The starting design, a 120-residue nanobody, sat against a largely helical face of its target, a type II toxin-antitoxin system RelE/ParE family toxin from Segatella.

Target sequence: MEIEWSLLASRQLNDVLDFVATEYGSITARKVFDKFDANVNSLLRNPNRGILDSDLSDSQFTVRHLQLFPNVLYYVVKGDSIIISAVMHYKQSPQTVYKTVMQSLERYR

Starting design: QVQLVESGGALVQPGGSLRLSCAASGRTFGRLSMRWYRQAPGKEREWVAYIFGGSIVTLYEDSVKGRFTISRDDARNTVYLQMNSLKPEDTAVYYCAAKDYSDDPPILYWGQGTQVTVSS

Predicted complex (target, then binder):
């Protein structure tokens, strides 16, 4: 099993870390970094621990998420890879989440 | 089981630039969270910059942000620290570190360090 970050998810997490560093300082941003790092890598031992998103799933992809408040991390398992598809604020609308996750997954179809 | 070897430390003048390298061996480099730390004489070791495994996501300590850039080359199993606009307070031994989540609990591996001296 390997972890792969989509470009979109990587940019979204960079934006989260930049916001946290600006608003709350670099010590807090480091804690957020470590939280994502630890939780994403926990998927290597338990890839299906995330909450199933049946509304985002189709015949090709079973989409799951981790709750990393105030953010939600969406991912799929494809072969031997865990693909981190999006990192989004928990208040984002279901329609925005759907569009974003589907766009992120396009290159992995 | 990860071995890290830093290189590129040197004496440079204030305002100069230097690029540090850290070669990793042992485990699959691409999943390692790679980090730079530094330790100035008489001070505790402090973080400098982090980079995620398998990603371009980075984080910098406030005093180096905008001056230092961490990057990785997974094909060469190497992480870099590009240091620009160097100041005397950047004088330290710089350590590469790797965090491998294949173990539970995760283990932080350290290099031996490379000396950077910024003085006129």
């Amino acid at each position: 099993m390997e972890i792969e970050w989509s470009l979109l998810a990587s940019r979204q997490l960079n934006d989260v870390l930049d916001f946290v560093a600006t608003e709350y300082g670099s010590i807090t941003a480091r804690k957020v970094f470590d939280k994502f790092d630890a939780n994403v890598n926990s998927l290597l031992r338990n890839p299906n621990r995330g909450i199933l998103d049946s509304d985002l799933s189709d015949s090709q992809f079973t989409v799951r998420h981790l709750q990393l408040f105030p953010n939600v991390l969406y991912y799929v398992v494809k072969g031997d890879s865990i693909i981190i598809s999006a990192v989004m604020h928990y208040k984002q609308s279901p329609q925005t989440v759907y569009k974003t996750v589907m766009q992120s997954l396009e290159r992995y179809r | 089981q990860v071995q890290l070897v830093e290189s590129g430390g040197a004496l440079v003048q204030p305002g100069g630039s230097l690029r540090l390298s850290c070669a990793a061996s042992g485990r699959t480099f691409g999943r390692l969270s790679m980090r730079w730390y530094r330790q100035a004489p008489g001070k505790e070791r402090e973080w400098v910059a982090y980079i995620f495994g398998g990603s371009i996501v980075t984080l910098y300590e406030d005093s180096v942000k905008g001056r230092f850039t961490i990057s990785r080359d997974d094909a060469r199993n190497t992480v870099y620290l590009q240091m620009n606009s160097l100041k005397p307070e950047d004088t330290a031994v710089y350590y590469c570190a790797a965090k491998d989540y294949s173990d539970d609990p995760p283990i932080l591996y350290w290099g031996q360090g490379t000396q950077v001296t910024v003085s006129s």

All structures and effects on binding were computed, so they are informed estimates rather than measurements. Residues are numbered sequentially along each chain, not by an antibody scheme.

CDR2 supplied much of the interface. Binder F52 lay against target W5, L13, F33, F36 and D37, binder V57 against target S10, L13 and N14, and binder Y50 and L59 against target R30 and F33. Target D37 formed hydrogen bonds with binder S33 and Y101 and a salt bridge with binder R35. Each candidate was compared with the baseline, the best design up to that point.

With F52R in CDR2, the predicted interface was far less stable. The phenylalanine had occupied a mostly hydrophobic patch, whereas the arginine variant could not be placed reliably. The cost of burying a charge there is a likely explanation.

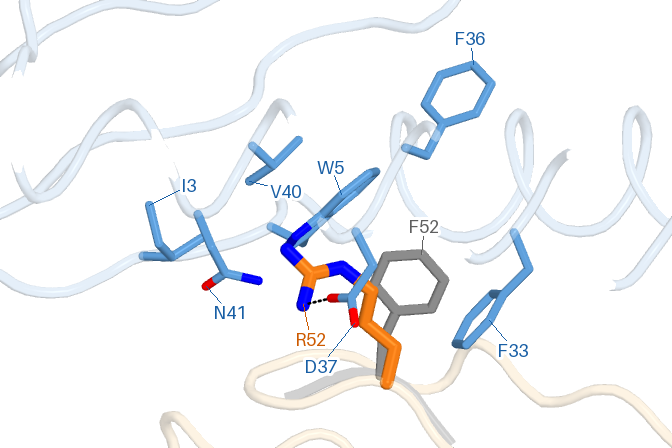
F52R with target W5, F33, F36 and D37, showing the old side chain in gray, the new one in orange and target residues in blue. These views use one predicted model apiece and draw its polar contacts as dashes; the text counts only contacts that most of the models share.

Under I56L in CDR2, the interface was expected to become neither stronger nor weaker, and the baseline was kept. Isoleucine had rested on target S10, while leucine only grazed target S10 and N14. The loss of other contacts, including the hydrogen bond from binder S55 to target S10, appeared tolerable.

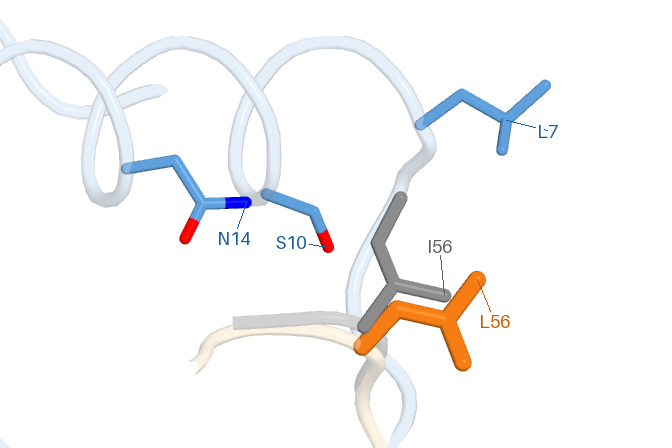
I56L with target L7, S10 and N14.

Y50H in CDR2 seemed to hurt predicted binding severely. Tyrosine had lain against target R30 and F33. The smaller, more polar histidine may have covered them poorly, but no dependable binding geometry emerged to confirm this.

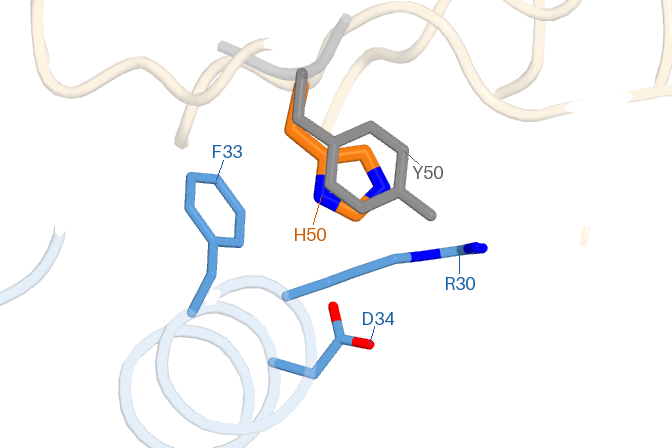
Y50H with target R30, F33 and D34.

The modelled interface after F52Y was far less stable. Tyrosine kept most of the phenylalanine's contacts and hydrogen-bonded to the backbone of target D37, but lost target L13. Binder S55 and D103 also lost hydrogen bonds. Accommodating the hydroxyl may have shifted the ring within its nonpolar site.

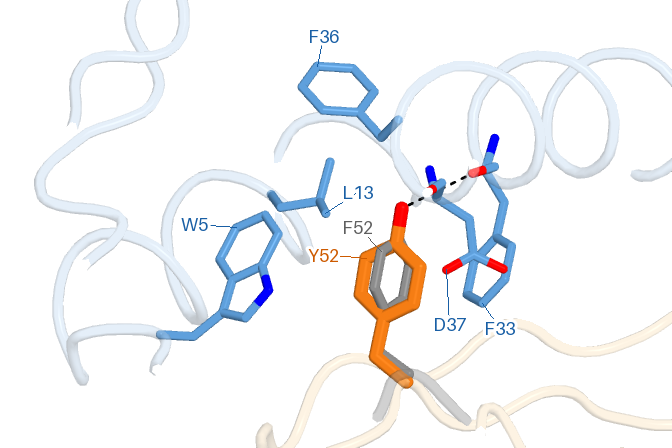
F52Y with target W5, L13, F33, F36 and D37.

Under V57H in CDR2, the interface was predicted to become much weaker. Valine had fitted against the target helix at S10, L13 and N14. With histidine the nanobody found no convincing position, perhaps because the ring was too large and polar for that space.

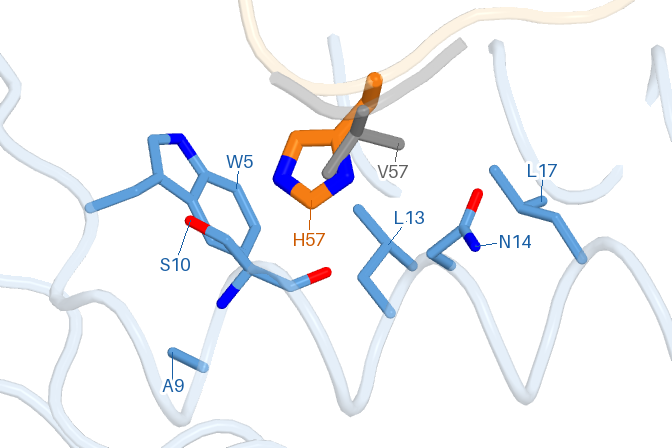
V57H with target S10, L13, N14 and L17.

Y50D seemed to help predicted binding and was carried into the baseline. Aspartate kept the contact with target F33 and replaced packing against target R30 with a salt bridge, while binder Y37 gained a hydrogen bond to the same arginine. This pairing, unavailable to tyrosine or histidine, apparently outweighed some lost contacts and the approach of like charges (binder D50 to target D34, and binder R35 to target R30).

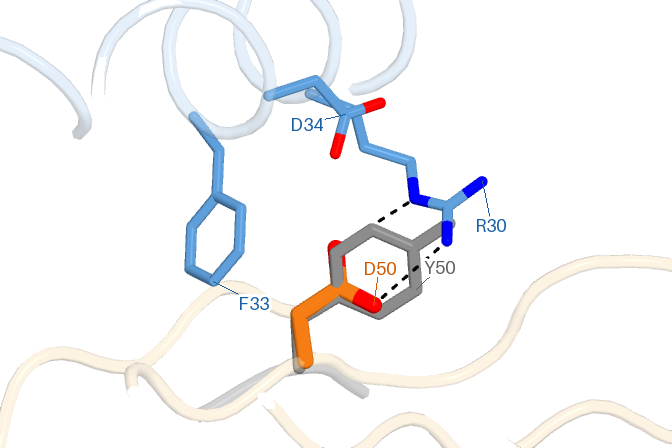
Y50D with target R30, F33 and D34.

After S33T in CDR1, the computed interface was more stable, and this candidate became the baseline. Threonine preserved serine's hydrogen bond to target D37 and added packing against target F33 and D37, presumably through its extra methyl group. Binder T58 also regained a backbone hydrogen bond to target N14 that had disappeared with Y50D.

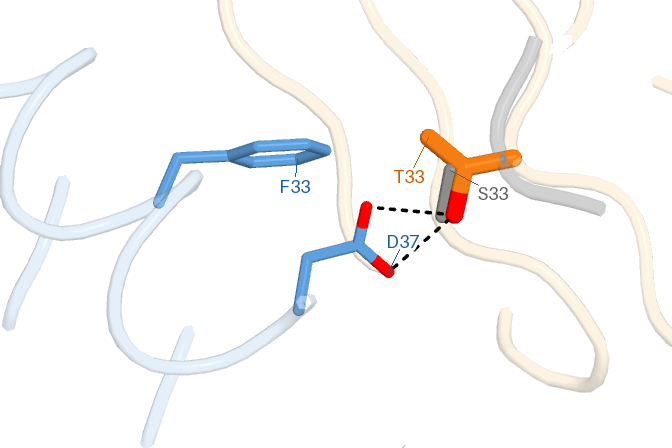
S33T with target F33 and D37.

Under Y101Q in CDR3, the interface was expected to weaken greatly. Glutamine still touched target D37 and N41 and kept the backbone hydrogen bond to target R45, but lacked tyrosine's hydrogen bond to target D37 and its contact with target A38. The salt bridge from binder R35 to target D37 was also lost. A flexible amide probably could not match the reach and broad surface of the phenol ring.

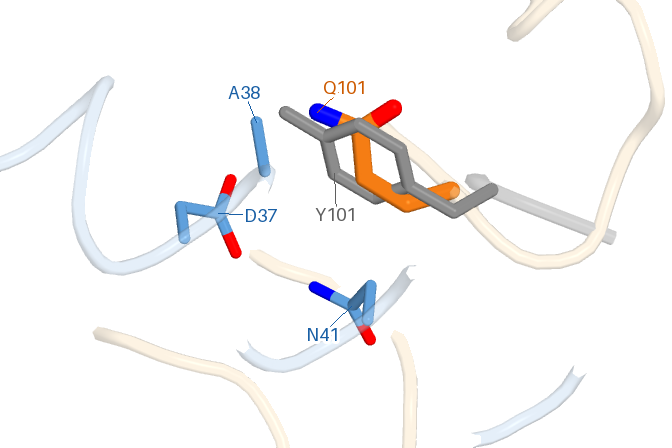
Y101Q with target D37, A38 and N41.

V57Q appeared to do great harm to predicted binding. Glutamine met the same target residues as valine, S10, L13 and N14, so its own contacts did not explain the result. Neighbouring binder T58 lost its backbone hydrogen bond to target N14, suggesting that the longer side chain displaced the binder backbone.

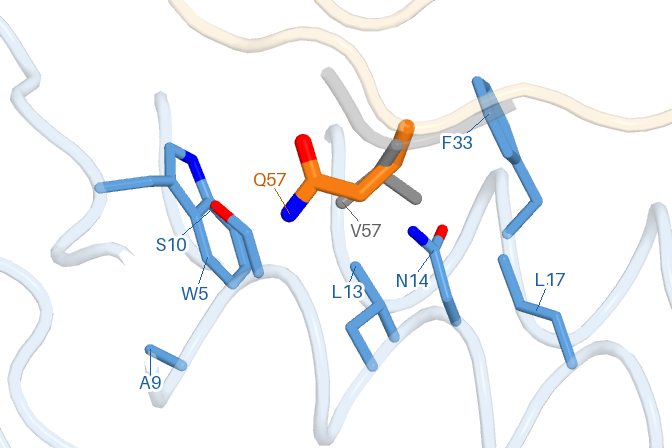
V57Q with target S10, L13, N14 and F33.

The predicted interface after I56S was about as stable as before, and the change was not retained. Serine gave up isoleucine's contact with target S10 and made no persistent contact of its own, and binder S55 lost its hydrogen bond to that residue. The side chain at position 56 thus seemed to contribute little.

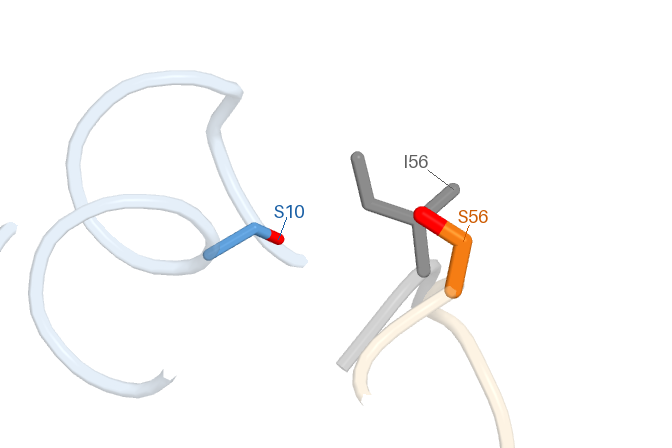
I56S with target S10.

Under V57T, the modelled interface became weaker. Threonine, close to valine in shape, stayed against target L13 and N14 and hydrogen-bonded to the backbone of target S10, but binder T58 again lost its bond to target N14. The similar shape may have made the penalty milder than for glutamine, although a hydroxyl seemed a poor substitute for a methyl group.

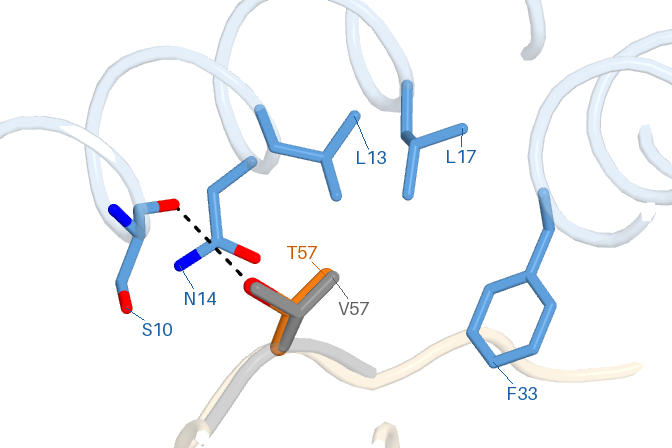
V57T with target S10, L13 and N14.

R31N in CDR1 seemed not to matter for predicted binding, and arginine was kept. In the baseline it hydrogen-bonded to the backbone of target M1, whereas asparagine bonded to that of target I3. These polar contacts near the target's N terminus were apparently interchangeable.

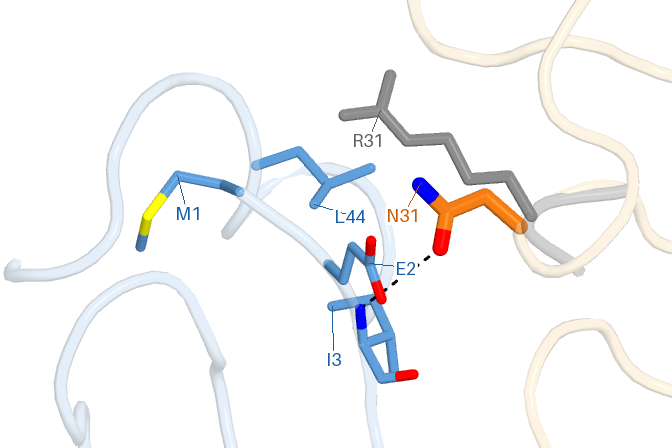
R31N with target M1, E2, I3 and L44.

After V57L, the computed interface was far less stable. Leucine retained target L13 and N14 but lost target S10. Among the losses elsewhere, binder F52 parted from target F36 and binder R35 no longer paired with target D37. Hydrophobicity alone therefore seemed insufficient, and the added bulk may have unseated other residues.

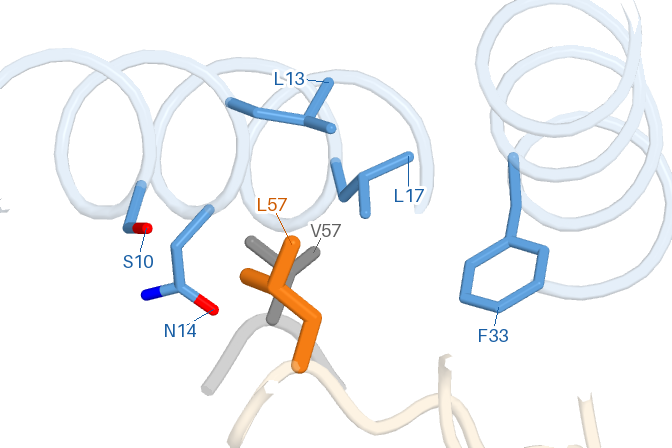
V57L with target S10, L13, N14 and L17.

Under S102P in CDR3, the interface was predicted to become weaker. Serine had no lasting target contact in the baseline, and proline only brushed target R45. Binder D104 gained a salt bridge to target R45, while binder R35 lost its own to target D37. Proline may have constrained the loop unfavourably, though the contacts did not settle this.

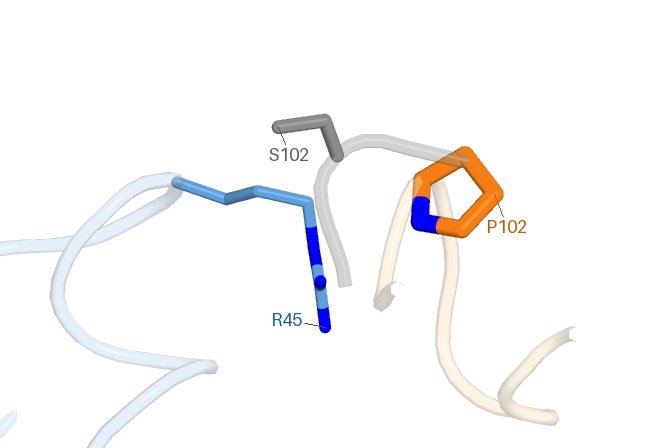
S102P with target R45.

F52M appeared to improve predicted binding and joined Y50D and S33T in the baseline. Methionine kept target L13, F33 and D37, gave up target F36 and reached target W5, which phenylalanine had no longer contacted in the preceding baseline. Binder V57 gained packing against target F33 and binder I56 a backbone hydrogen bond to target N14, although binder R35 and S55 lost polar contacts. A flexible, nonpolar chain plausibly followed this patch better than a rigid ring or a charged group.

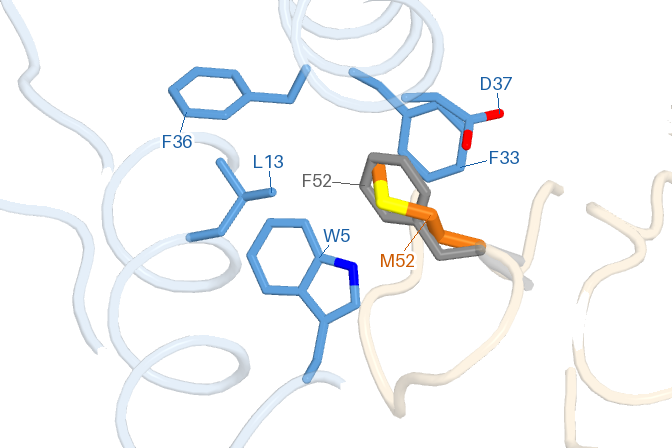
F52M with target W5, L13, F33, F36 and D37.

The modelled interface after V57P was far less stable. Valine had contacted target S10, L13 and F33, whereas proline met target W5 and L13. Despite some new packing elsewhere, the backbone hydrogen bond between binder G54 and target W5 was lost, as was the contact of binder T33 with target F33. Proline's restricted backbone probably distorted CDR2.

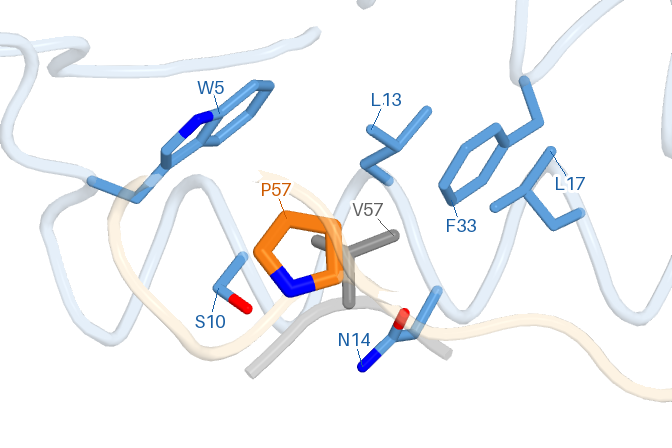
V57P with target W5, S10, L13 and F33.

Under K99L in CDR3, the interface was expected to be neither stronger nor weaker, so the baseline stood. Lysine had made no consistent contact and leucine scarcely reached target D37, suggesting that neither engaged the target enough to matter.

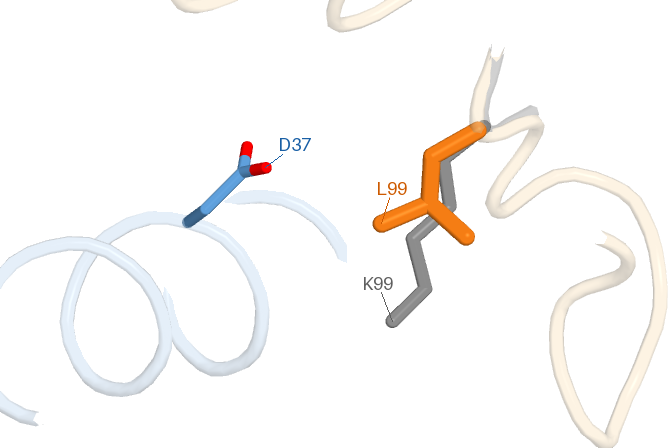
K99L with target D37.

I56L, tried again on the updated baseline, seemed to make no appreciable difference to predicted binding and was not adopted. Leucine kept the backbone hydrogen bond to target N14 and exchanged packing against target S10 for a backbone hydrogen bond. Such bonds generally depend little on the side chain.

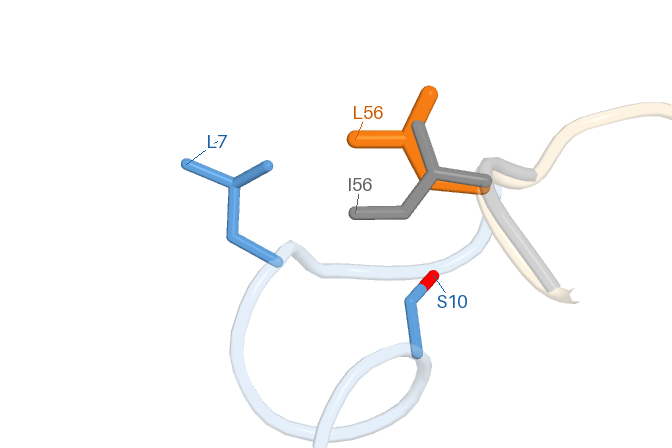
I56L with target L7 and S10.

The best design of the series combined S33T, Y50D and F52M. It was predicted to bind far better than the starting design, and its interface was modelled with confidence.

Final design: QVQLVESGGALVQPGGSLRLSCAASGRTFGRLTMRWYRQAPGKEREWVADIMGGSIVTLYEDSVKGRFTISRDDARNTVYLQMNSLKPEDTAVYYCAAKDYSDDPPILYWGQGTQVTVSS

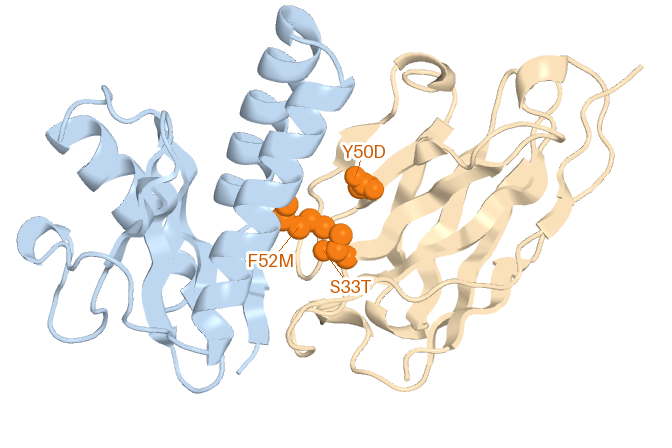
The whole final complex, with the target in pale blue, the binder in pale orange and the side chains changed by S33T, Y50D and F52M as orange spheres.

Overall, the predictions favoured a closely fitted, nonpolar CDR2 core bordered by polar partners for the target's charged residues. Binder position 52 did best with methionine against target W5, L13 and F33, and position 57 with the small, beta-branched, nonpolar valine against target S10 and L13. Around this core, the preferred binder residues were aspartate at 50 to pair with target R30, threonine at 33 to bond to target D37 while touching target F33, and tyrosine at 101 to span target D37, A38 and N41. Binder positions 31, 56 and 99 tolerated the changes tried. The predictions argued against arginine or tyrosine at binder position 52, larger or polar side chains at 57, histidine at 50, glutamine at 101, and proline at 57 or 102.